The target is a thioredoxin domain protein from Bacteroidota, and its sequence may represent just one domain of a longer chain. The site consists mostly of loops, with a few residues from neighbouring helices.

Target sequence: MITEWKEAKELAEKENKQILIILTGSEWCAPCKKMDKKVIENPEFKKYAEENLIVFLIDLPGGGLVINSKVYQDYEKFKNKYESIALPSLILTENDGTKIRTLKGKMFRLENVMKQLEFE

Starting nanobody sequence: QVQLVESGGGLAKPGGSLRLSCVATGTISSDSIMGWYRQAPGKDRELVAEIVSGRTPKYADSVKGRFTISRDDAKNAVYLQMSDLKSEDTAVYYCNILDIRRGPPFVILTNYWGQGTRVTVSS

Folding the sequences together gives this model.
Amino acid sequence: MITEWKEAKELAEKENKQILIILTGSEWCAPCKKMDKKVIENPEFKKYAEENLIVFLIDLPGGGLVINSKVYQDYEKFKNKYESIALPSLILTENDGTKIRTLKGKMFRLENVMKQLEFE
Amino acid sequence: QVQLVESGGGLAKPGGSLRLSCVATGTISSDSIMGWYRQAPGKDRELVAEIVSGRTPKYADSVKGRFTISRDDAKNAVYLQMSDLKSEDTAVYYCNILDIRRGPPFVILTNYWGQGTRVTVSS
């Protein structure tokens, strides 16, 4: 997973892949932890992501969050740009950041996530 | 809608004390992170202190041992007791509340800032 947006776009272009943006809080957000366990760690997702995606991760820390931190600034920038207000959010983009879709429904349901990633 | 009102700033002598107060209108979750930030002229805004209900407060190294943050959830208030003030503490102080709303299947974050209260420490 990549935490620098410029690097994510460069690699996505080089490998001719889409970008999956993950807005999450893996250490403190209960639905985010459920998504990690049921989707992110699932072999079907991992295989699809390895073959088709560059994953750009914005993972907000629990407690002691610093508003001026890079991760919080990325969170604000990307949630505003892609109009996503909730954690967890999954946002699929072209290699240049052009929005394809913000995934809807429960992000901790594998079938729901995979059908939205694979949809043409 | 939440609005934050700061008070308690002003002029102090080196070694003196001030107490900053910030009161929020509306409802703030107990999971919220309340804090104080400051910005001196020509510098970036920096964290001074932050607190989550029931947890140990965190402080910038430059104020540790001199400043104390506290919160009163019943009043939707956060306070900064400033002691042993130094000229380098001169800044505009901003109250911040990061409200965290939890609900299945997601969590929502909303960030609130006050207008600022000026603290000047000079001889």

On the target, the site includes the stretch from Glu27 to Pro31, a glycine-rich loop from Leu60 to Asn68, the helical residues Tyr72 and Tyr75, and a loop from Ile85 to Leu87. Numbering is sequential along each chain and follows no antibody scheme. All structures and binding effects here are computed estimates that experiments would have to confirm.

Each variant is made from the template, the best design so far. Mutated residues always belong to the nanobody, and the residues they touch belong to the target.

The first variant changes arginine 55 to glutamate in CDR2, and isoleucine 108 to valine and leucine 109 to lysine in CDR3. Arg55 and Ile108 only graze Gly63 and Ile85, respectively, while Leu109 rests against Tyr75. Set against the template, this variant is predicted to be a far weaker binder, with no reliable placement on the target. Putting a charge into a hydrophobic contact is a plausible cause, though the mutations are not separated here.

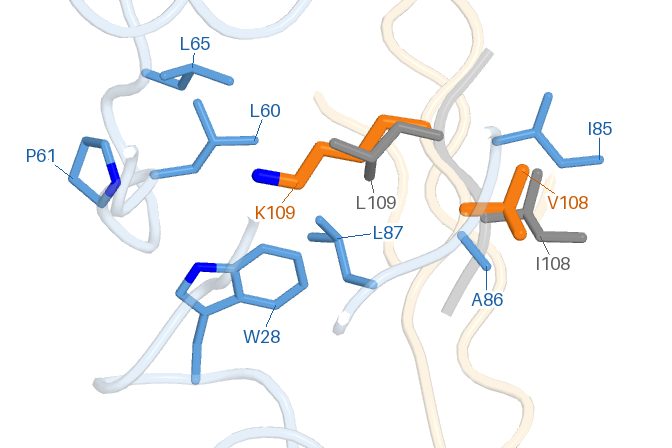
Leucine 109 to lysine and isoleucine 108 to valine are overlaid on the template's pose, with old side chains gray, new ones orange and target residues, including Trp28, Ile85 and Leu87, blue. Here and below, any dashes link polar atoms that lie close in one sampled model; the discussion ignores those that don't recur across predictions.

Now take isoleucine 108 to valine alone, at the light contact with Ile85. The prediction is essentially unchanged binding, and the template stays. Val108 lies against Ala86. Since this shortening is tolerated, the previous loss probably involves position 55, position 109 or both.

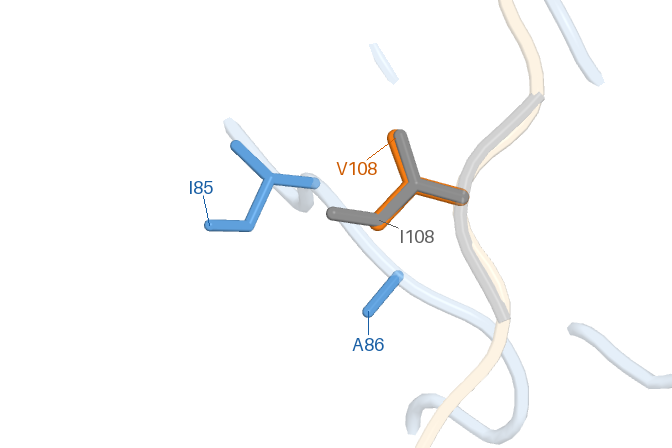
Isoleucine 108 to valine is shown beside target Ile85 and Ala86.

Another variant pairs phenylalanine 106 to arginine with leucine 109 to lysine, replacing CDR3 residues that touch Ala86 and Tyr75, respectively. Predicted affinity falls sharply relative to the template. No dependable bound structure emerges. Lys109 is common to both large losses, which makes it a suspect without proving the case.

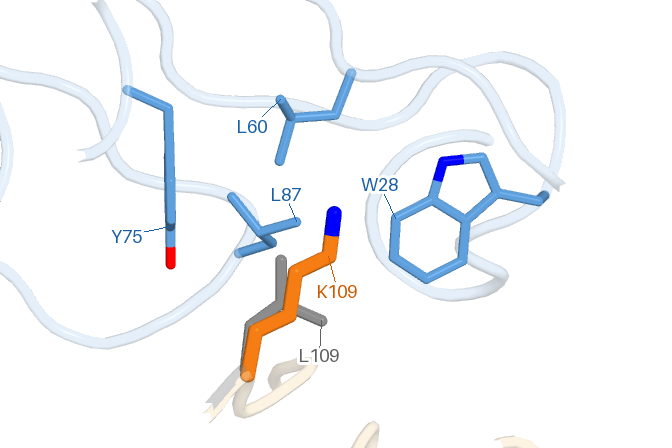
Leucine 109 to lysine is overlaid on the template's pose near target Trp28, Leu60, Tyr75 and Leu87.

Consider asparagine 96 to histidine, phenylalanine 106 to tryptophan and leucine 109 to isoleucine, all in CDR3. Asn96 brushes Ile67, and the other two meet Ala86 and Tyr75. This variant is modelled to bind much worse than the template, and its placement is uncertain. Position 109 remains hydrophobic, so the difficulty may be isoleucine's different branching, the bulk of tryptophan or the new histidine.

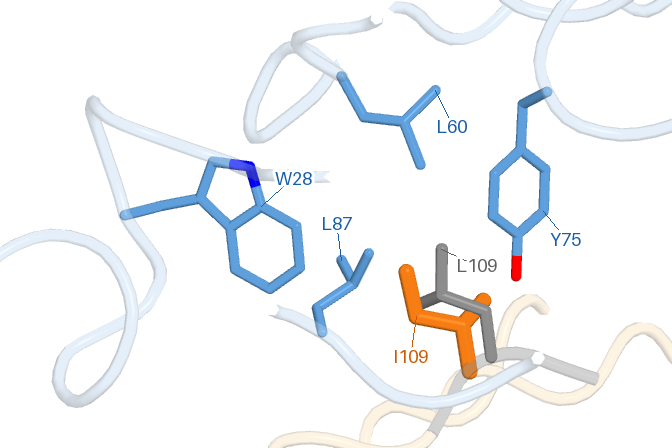
Leucine 109 to isoleucine is shown with target Trp28, Leu60, Tyr75 and Leu87.

In CDR2, lysine 58 to glutamate reverses the charge of a side chain lying against Gly64. The computed outcome is a loss of binding. Glu58 keeps no lasting contact with the target, perhaps because it offers less hydrocarbon than lysine to lay against the loop.

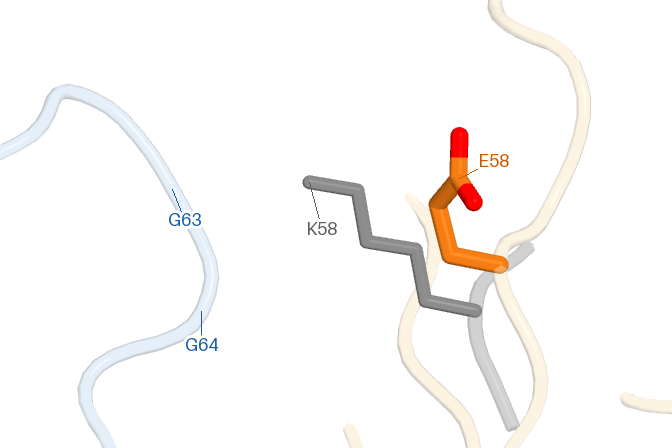
Lysine 58 to glutamate is shown beside target Gly63 and Gly64.

Isoleucine 100 to arginine alters a CDR3 residue that only just reaches Trp28. With this mutation, the nanobody is predicted to bind more tightly, and the variant becomes the template. Arg100 lies against Trp28 and hydrogen bonds to the backbone of Gly62. The nanobody's Arg55 and Ile108 also settle against target Gly62 and Ile85, respectively. Arginine probably suits this spot because it can cover an aromatic ring while donating a hydrogen bond to the nearby loop.

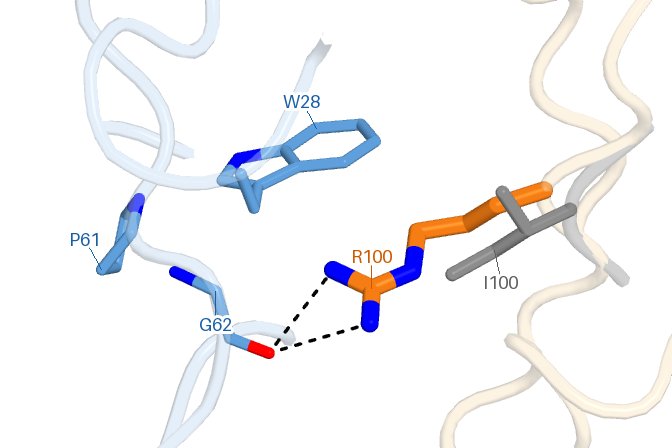
Isoleucine 100 to arginine is shown with target Trp28, Pro61 and Gly62.

Next come leucine 109 to glutamine and asparagine 111 to histidine. In the new template, Leu109 touches Tyr75 and Leu87, and Asn111 hydrogen bonds to Tyr72. The variant is a much weaker predicted binder than the template and cannot be placed with confidence. A polar group at 109 may spoil hydrophobic packing, but disturbing the bond to Tyr72 could also contribute.

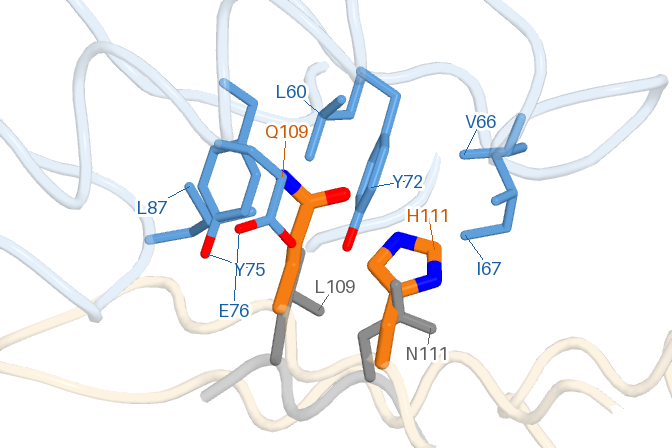
Leucine 109 to glutamine and asparagine 111 to histidine are overlaid on the template's pose near target Tyr72, Tyr75 and Leu87.

Valine 107 to aspartate and isoleucine 108 to methionine change adjacent CDR3 residues. Val107 nestles against Trp28, Cys29 and Pro31 and shares a backbone-to-backbone hydrogen bond with Leu87, while Ile108 touches Ile85 and Ala86. The prediction is greatly reduced binding, with no trustworthy pose. Burying aspartate among nonpolar residues is probably costly, although methionine's share is unknown.

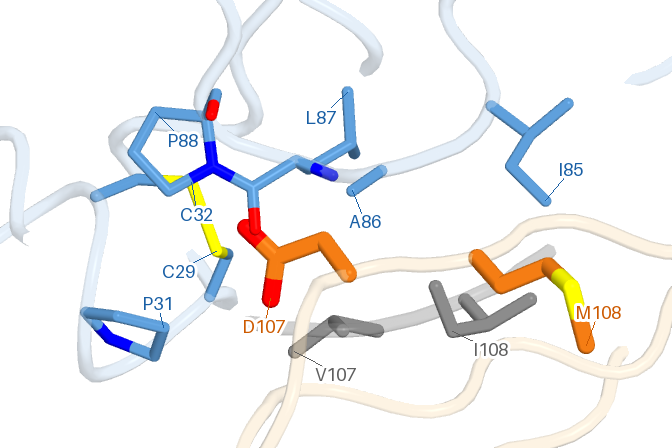
Valine 107 to aspartate and isoleucine 108 to methionine are overlaid on the template's pose near target Cys29, Pro31, Ile85 and Leu87.

Back in CDR2, glutamate 50 to threonine shortens a residue that rests on Gly64 and hydrogen bonds to the backbone of Gly64 and Leu65. Computed affinity is roughly maintained, and the template is kept. Thr50 only skims those residues, but the nanobody's Tyr37 and Lys58 gain hydrogen bonds to the backbone of target Ile67 and Gly64, respectively, which may compensate.

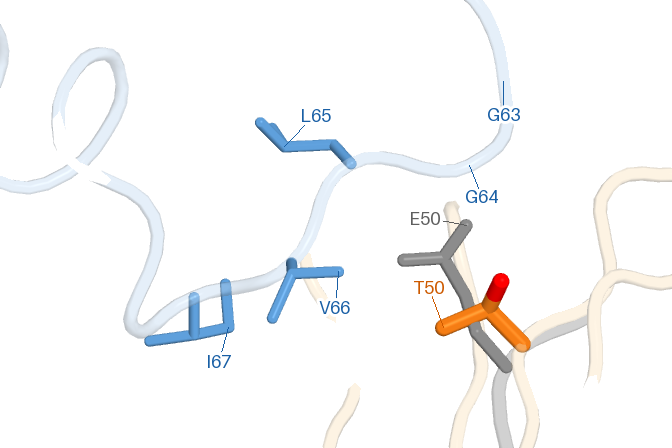
Glutamate 50 to threonine is shown along the target loop from Gly63 to Ile67.

The following variant combines arginine 55 to asparagine, lysine 58 to leucine and arginine 100 to tryptophan. Arg55 touches Gly62, Lys58 touches Gly64, and Arg100 spans Trp28 and the Gly62 backbone. In the model, it binds far worse than the template. Trp100 still meets Trp28 but lacks the hydrogen bond, Asn55 has no stable contact, and Leu58 hardly reaches Gly64. The nanobody's Pro105 and Leu109 also lose target Lys106 and Leu87, respectively. Loosening several holds on the glycine-rich loop at once is the likely cause.

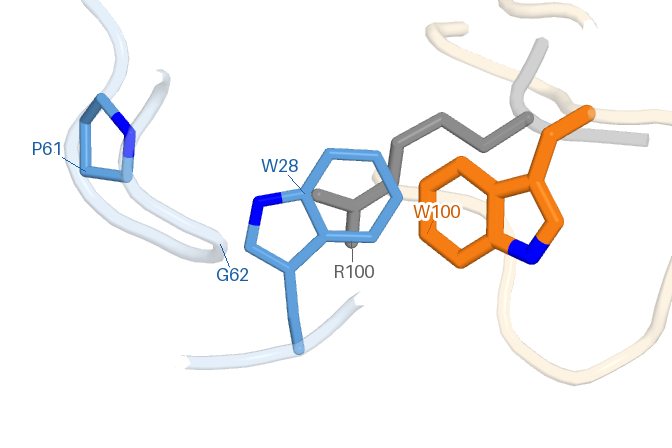
Arginine 100 to tryptophan is shown with target Trp28, Pro61 and Gly62.

Isoleucine 33 to valine, glutamate 50 to asparagine and phenylalanine 106 to glycine place one mutation in each CDR. Ile33 grazes Gly62 and Val66, Glu50 bonds to the backbone of Gly64 and Leu65, and Phe106 rests on Ala86. The predicted outcome is a large gain in binding, and all three mutations enter the template. Asn50 keeps the Gly64 contact and the Leu65 bond, while Val33 and Gly106 touch the target only lightly.

Elsewhere, the nanobody's Tyr37 and Arg100 gain hydrogen bonds to the backbone of target Ile67 and Pro61, respectively, and its Lys58 reaches target Val66. Its Pro105 leaves target Lys106 and Phe108, and its Ile108 leaves target Ile85. Smaller side chains may let the nanobody settle differently against the glycine-rich loop, but no single mutation can take the credit.

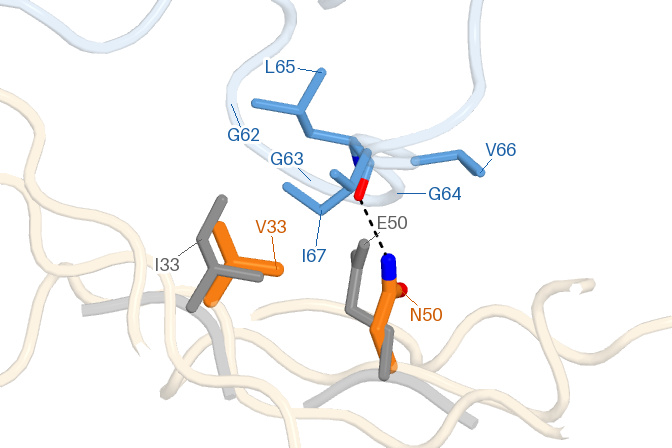
Glutamate 50 to asparagine and isoleucine 33 to valine are shown along the target loop from Gly62 to Ile67.

Arginine 100 to glutamate reverses the charge of a residue that now touches Trp28 and Gly62 and bonds to the backbone of Pro61 and Gly62. With this change, the nanobody is expected to bind more loosely. Glu100 retains only the Trp28 contact, probably because a carboxylate cannot donate hydrogen bonds to backbone carbonyls. Nanobody residues 33, 50 and 58 gain interactions with target Gly64, but packing elsewhere against target Gly62, Val66 and Leu87 is lost.

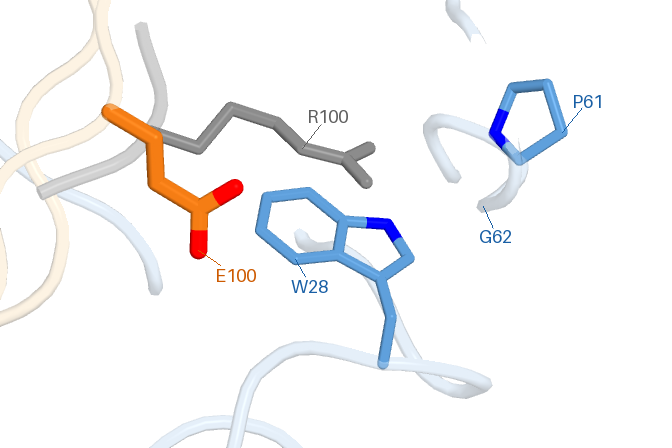
Arginine 100 to glutamate is shown with target Trp28, Pro61 and Gly62.

Asparagine 50 to arginine lengthens the residue that meets Gly64 and the Leu65 backbone. Predicted affinity drops steeply relative to the template. Arg50 still touches Gly64 but bonds to the Gly63 backbone instead, and the nanobody's Arg55 and Lys58 lose their packing on the loop. Since glutamate, threonine and asparagine are all accommodated, arginine's length or positive charge may unsettle CDR2.

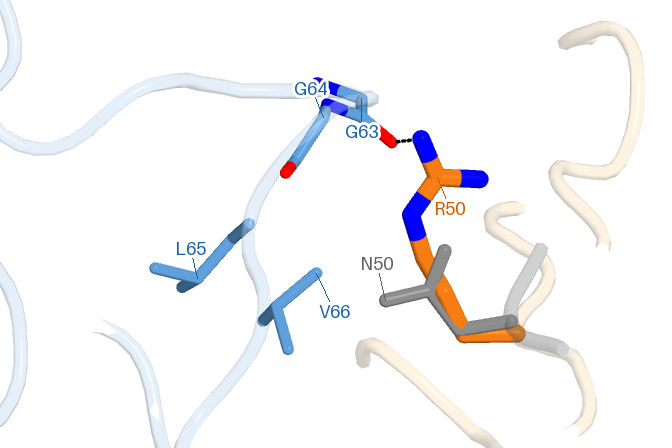
Asparagine 50 to arginine is shown beside target Gly63, Gly64, Leu65 and Val66.

Now consider arginine 55 to serine, threonine 56 to glycine and proline 105 to aspartate. In CDR2, Arg55 rests on Gly62 and Thr56 has no persistent contact, while Pro105 in CDR3 touches Ala86. This variant is computed to bind worse than the template. Neither Ser55 nor Gly56 holds the target, Asp105 merely brushes target Ala86, Leu87 and Lys106, and the nanobody's Arg100 loses its bond to Pro61. Lost packing and more flexible loops could both contribute.

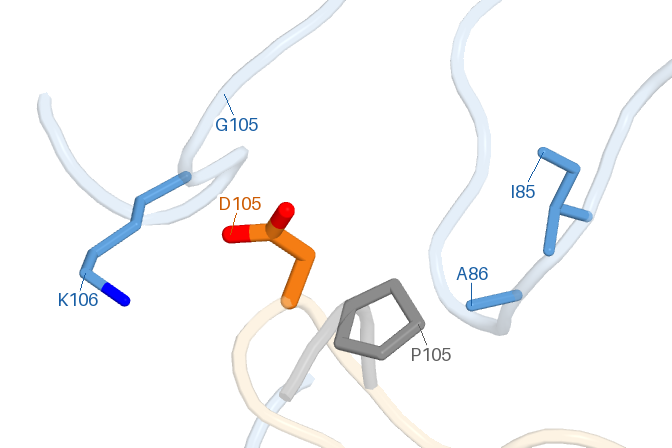
Proline 105 to aspartate is shown near target Ile85, Ala86 and Lys106.

Lysine 58 to phenylalanine comes with leucine 98 to isoleucine. Lys58 lies against Gly64 and Val66, and Leu98 in CDR3 touches Leu65, Ile67 and Tyr72. The predicted outcome is a gain in binding, so this variant becomes the template. Phe58 keeps both partners, while Ile98 keeps Leu65 and Ile67 but loses Tyr72. The nanobody's Arg45 loses its backbone hydrogen bond to target Asn68, and its Asn50 and Arg100 stop packing against Gly64 and Gly62, respectively. A flat ring may cover the loop better than lysine does, but the contacts alone do not explain the gain, and neither mutation is tested singly.

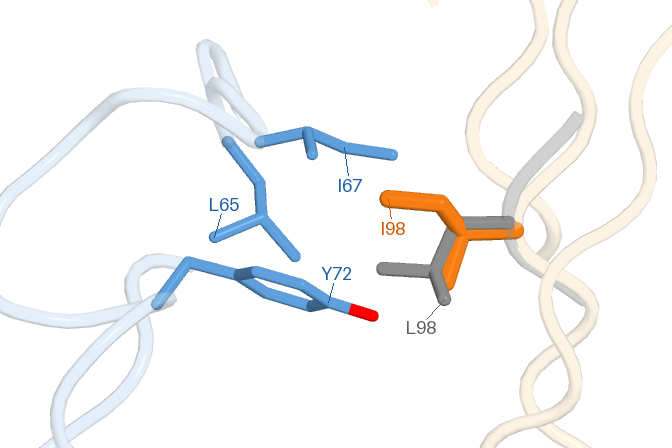
Leucine 98 to isoleucine is shown with target Leu65, Ile67 and Tyr72.

This last template is the best design overall, carrying Val33, Asn50, Phe58, Ile98, Arg100 and Gly106. Its interface is modelled with confidence, and it is predicted to bind far better than the starting nanobody.

Final sequence: QVQLVESGGGLAKPGGSLRLSCVATGTISSDSVMGWYRQAPGKDRELVANIVSGRTPFYADSVKGRFTISRDDAKNAVYLQMSDLKSEDTAVYYCNIIDRRRGPPGVILTNYWGQGTRVTVSS

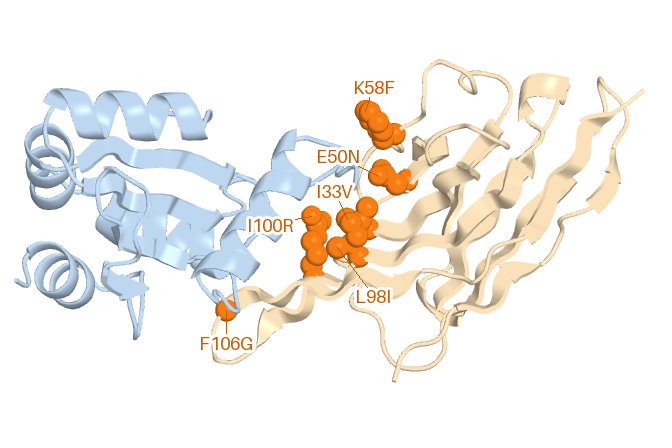
The final complex is shown with the target pale blue, the nanobody pale orange and the side chains that differ from the start as orange spheres.

The predictions favor a binder that combines hydrophobic packing with hydrogen bonds to the backbone of the target's glycine-rich loop. In CDR3, that means a small nonpolar Val107 against target Trp28, Cys29 and Pro31, Leu109 against target Tyr75 and Leu87, and an aliphatic residue at 98 against target Leu65 and Ile67. Position 100 favors arginine, which covers target Trp28 while bonding to the backbone of Pro61 and Gly62. In CDR2, the favored design has a modestly sized polar residue at 50, Arg55 against target Gly62, and Phe58 over target Gly64 and Val66. From the nanobody's framework, Tyr37 and Trp113 hold target Ile67, and Leu47 meets target Val66.

The predictions tolerate valine at 108 and show no need for an aromatic ring at 106. They disfavor glutamate at 58 or 100 and arginine at 50. With less certainty, because those mutations only appear alongside others, they also argue against putting a charge at 107 or replacing Leu109.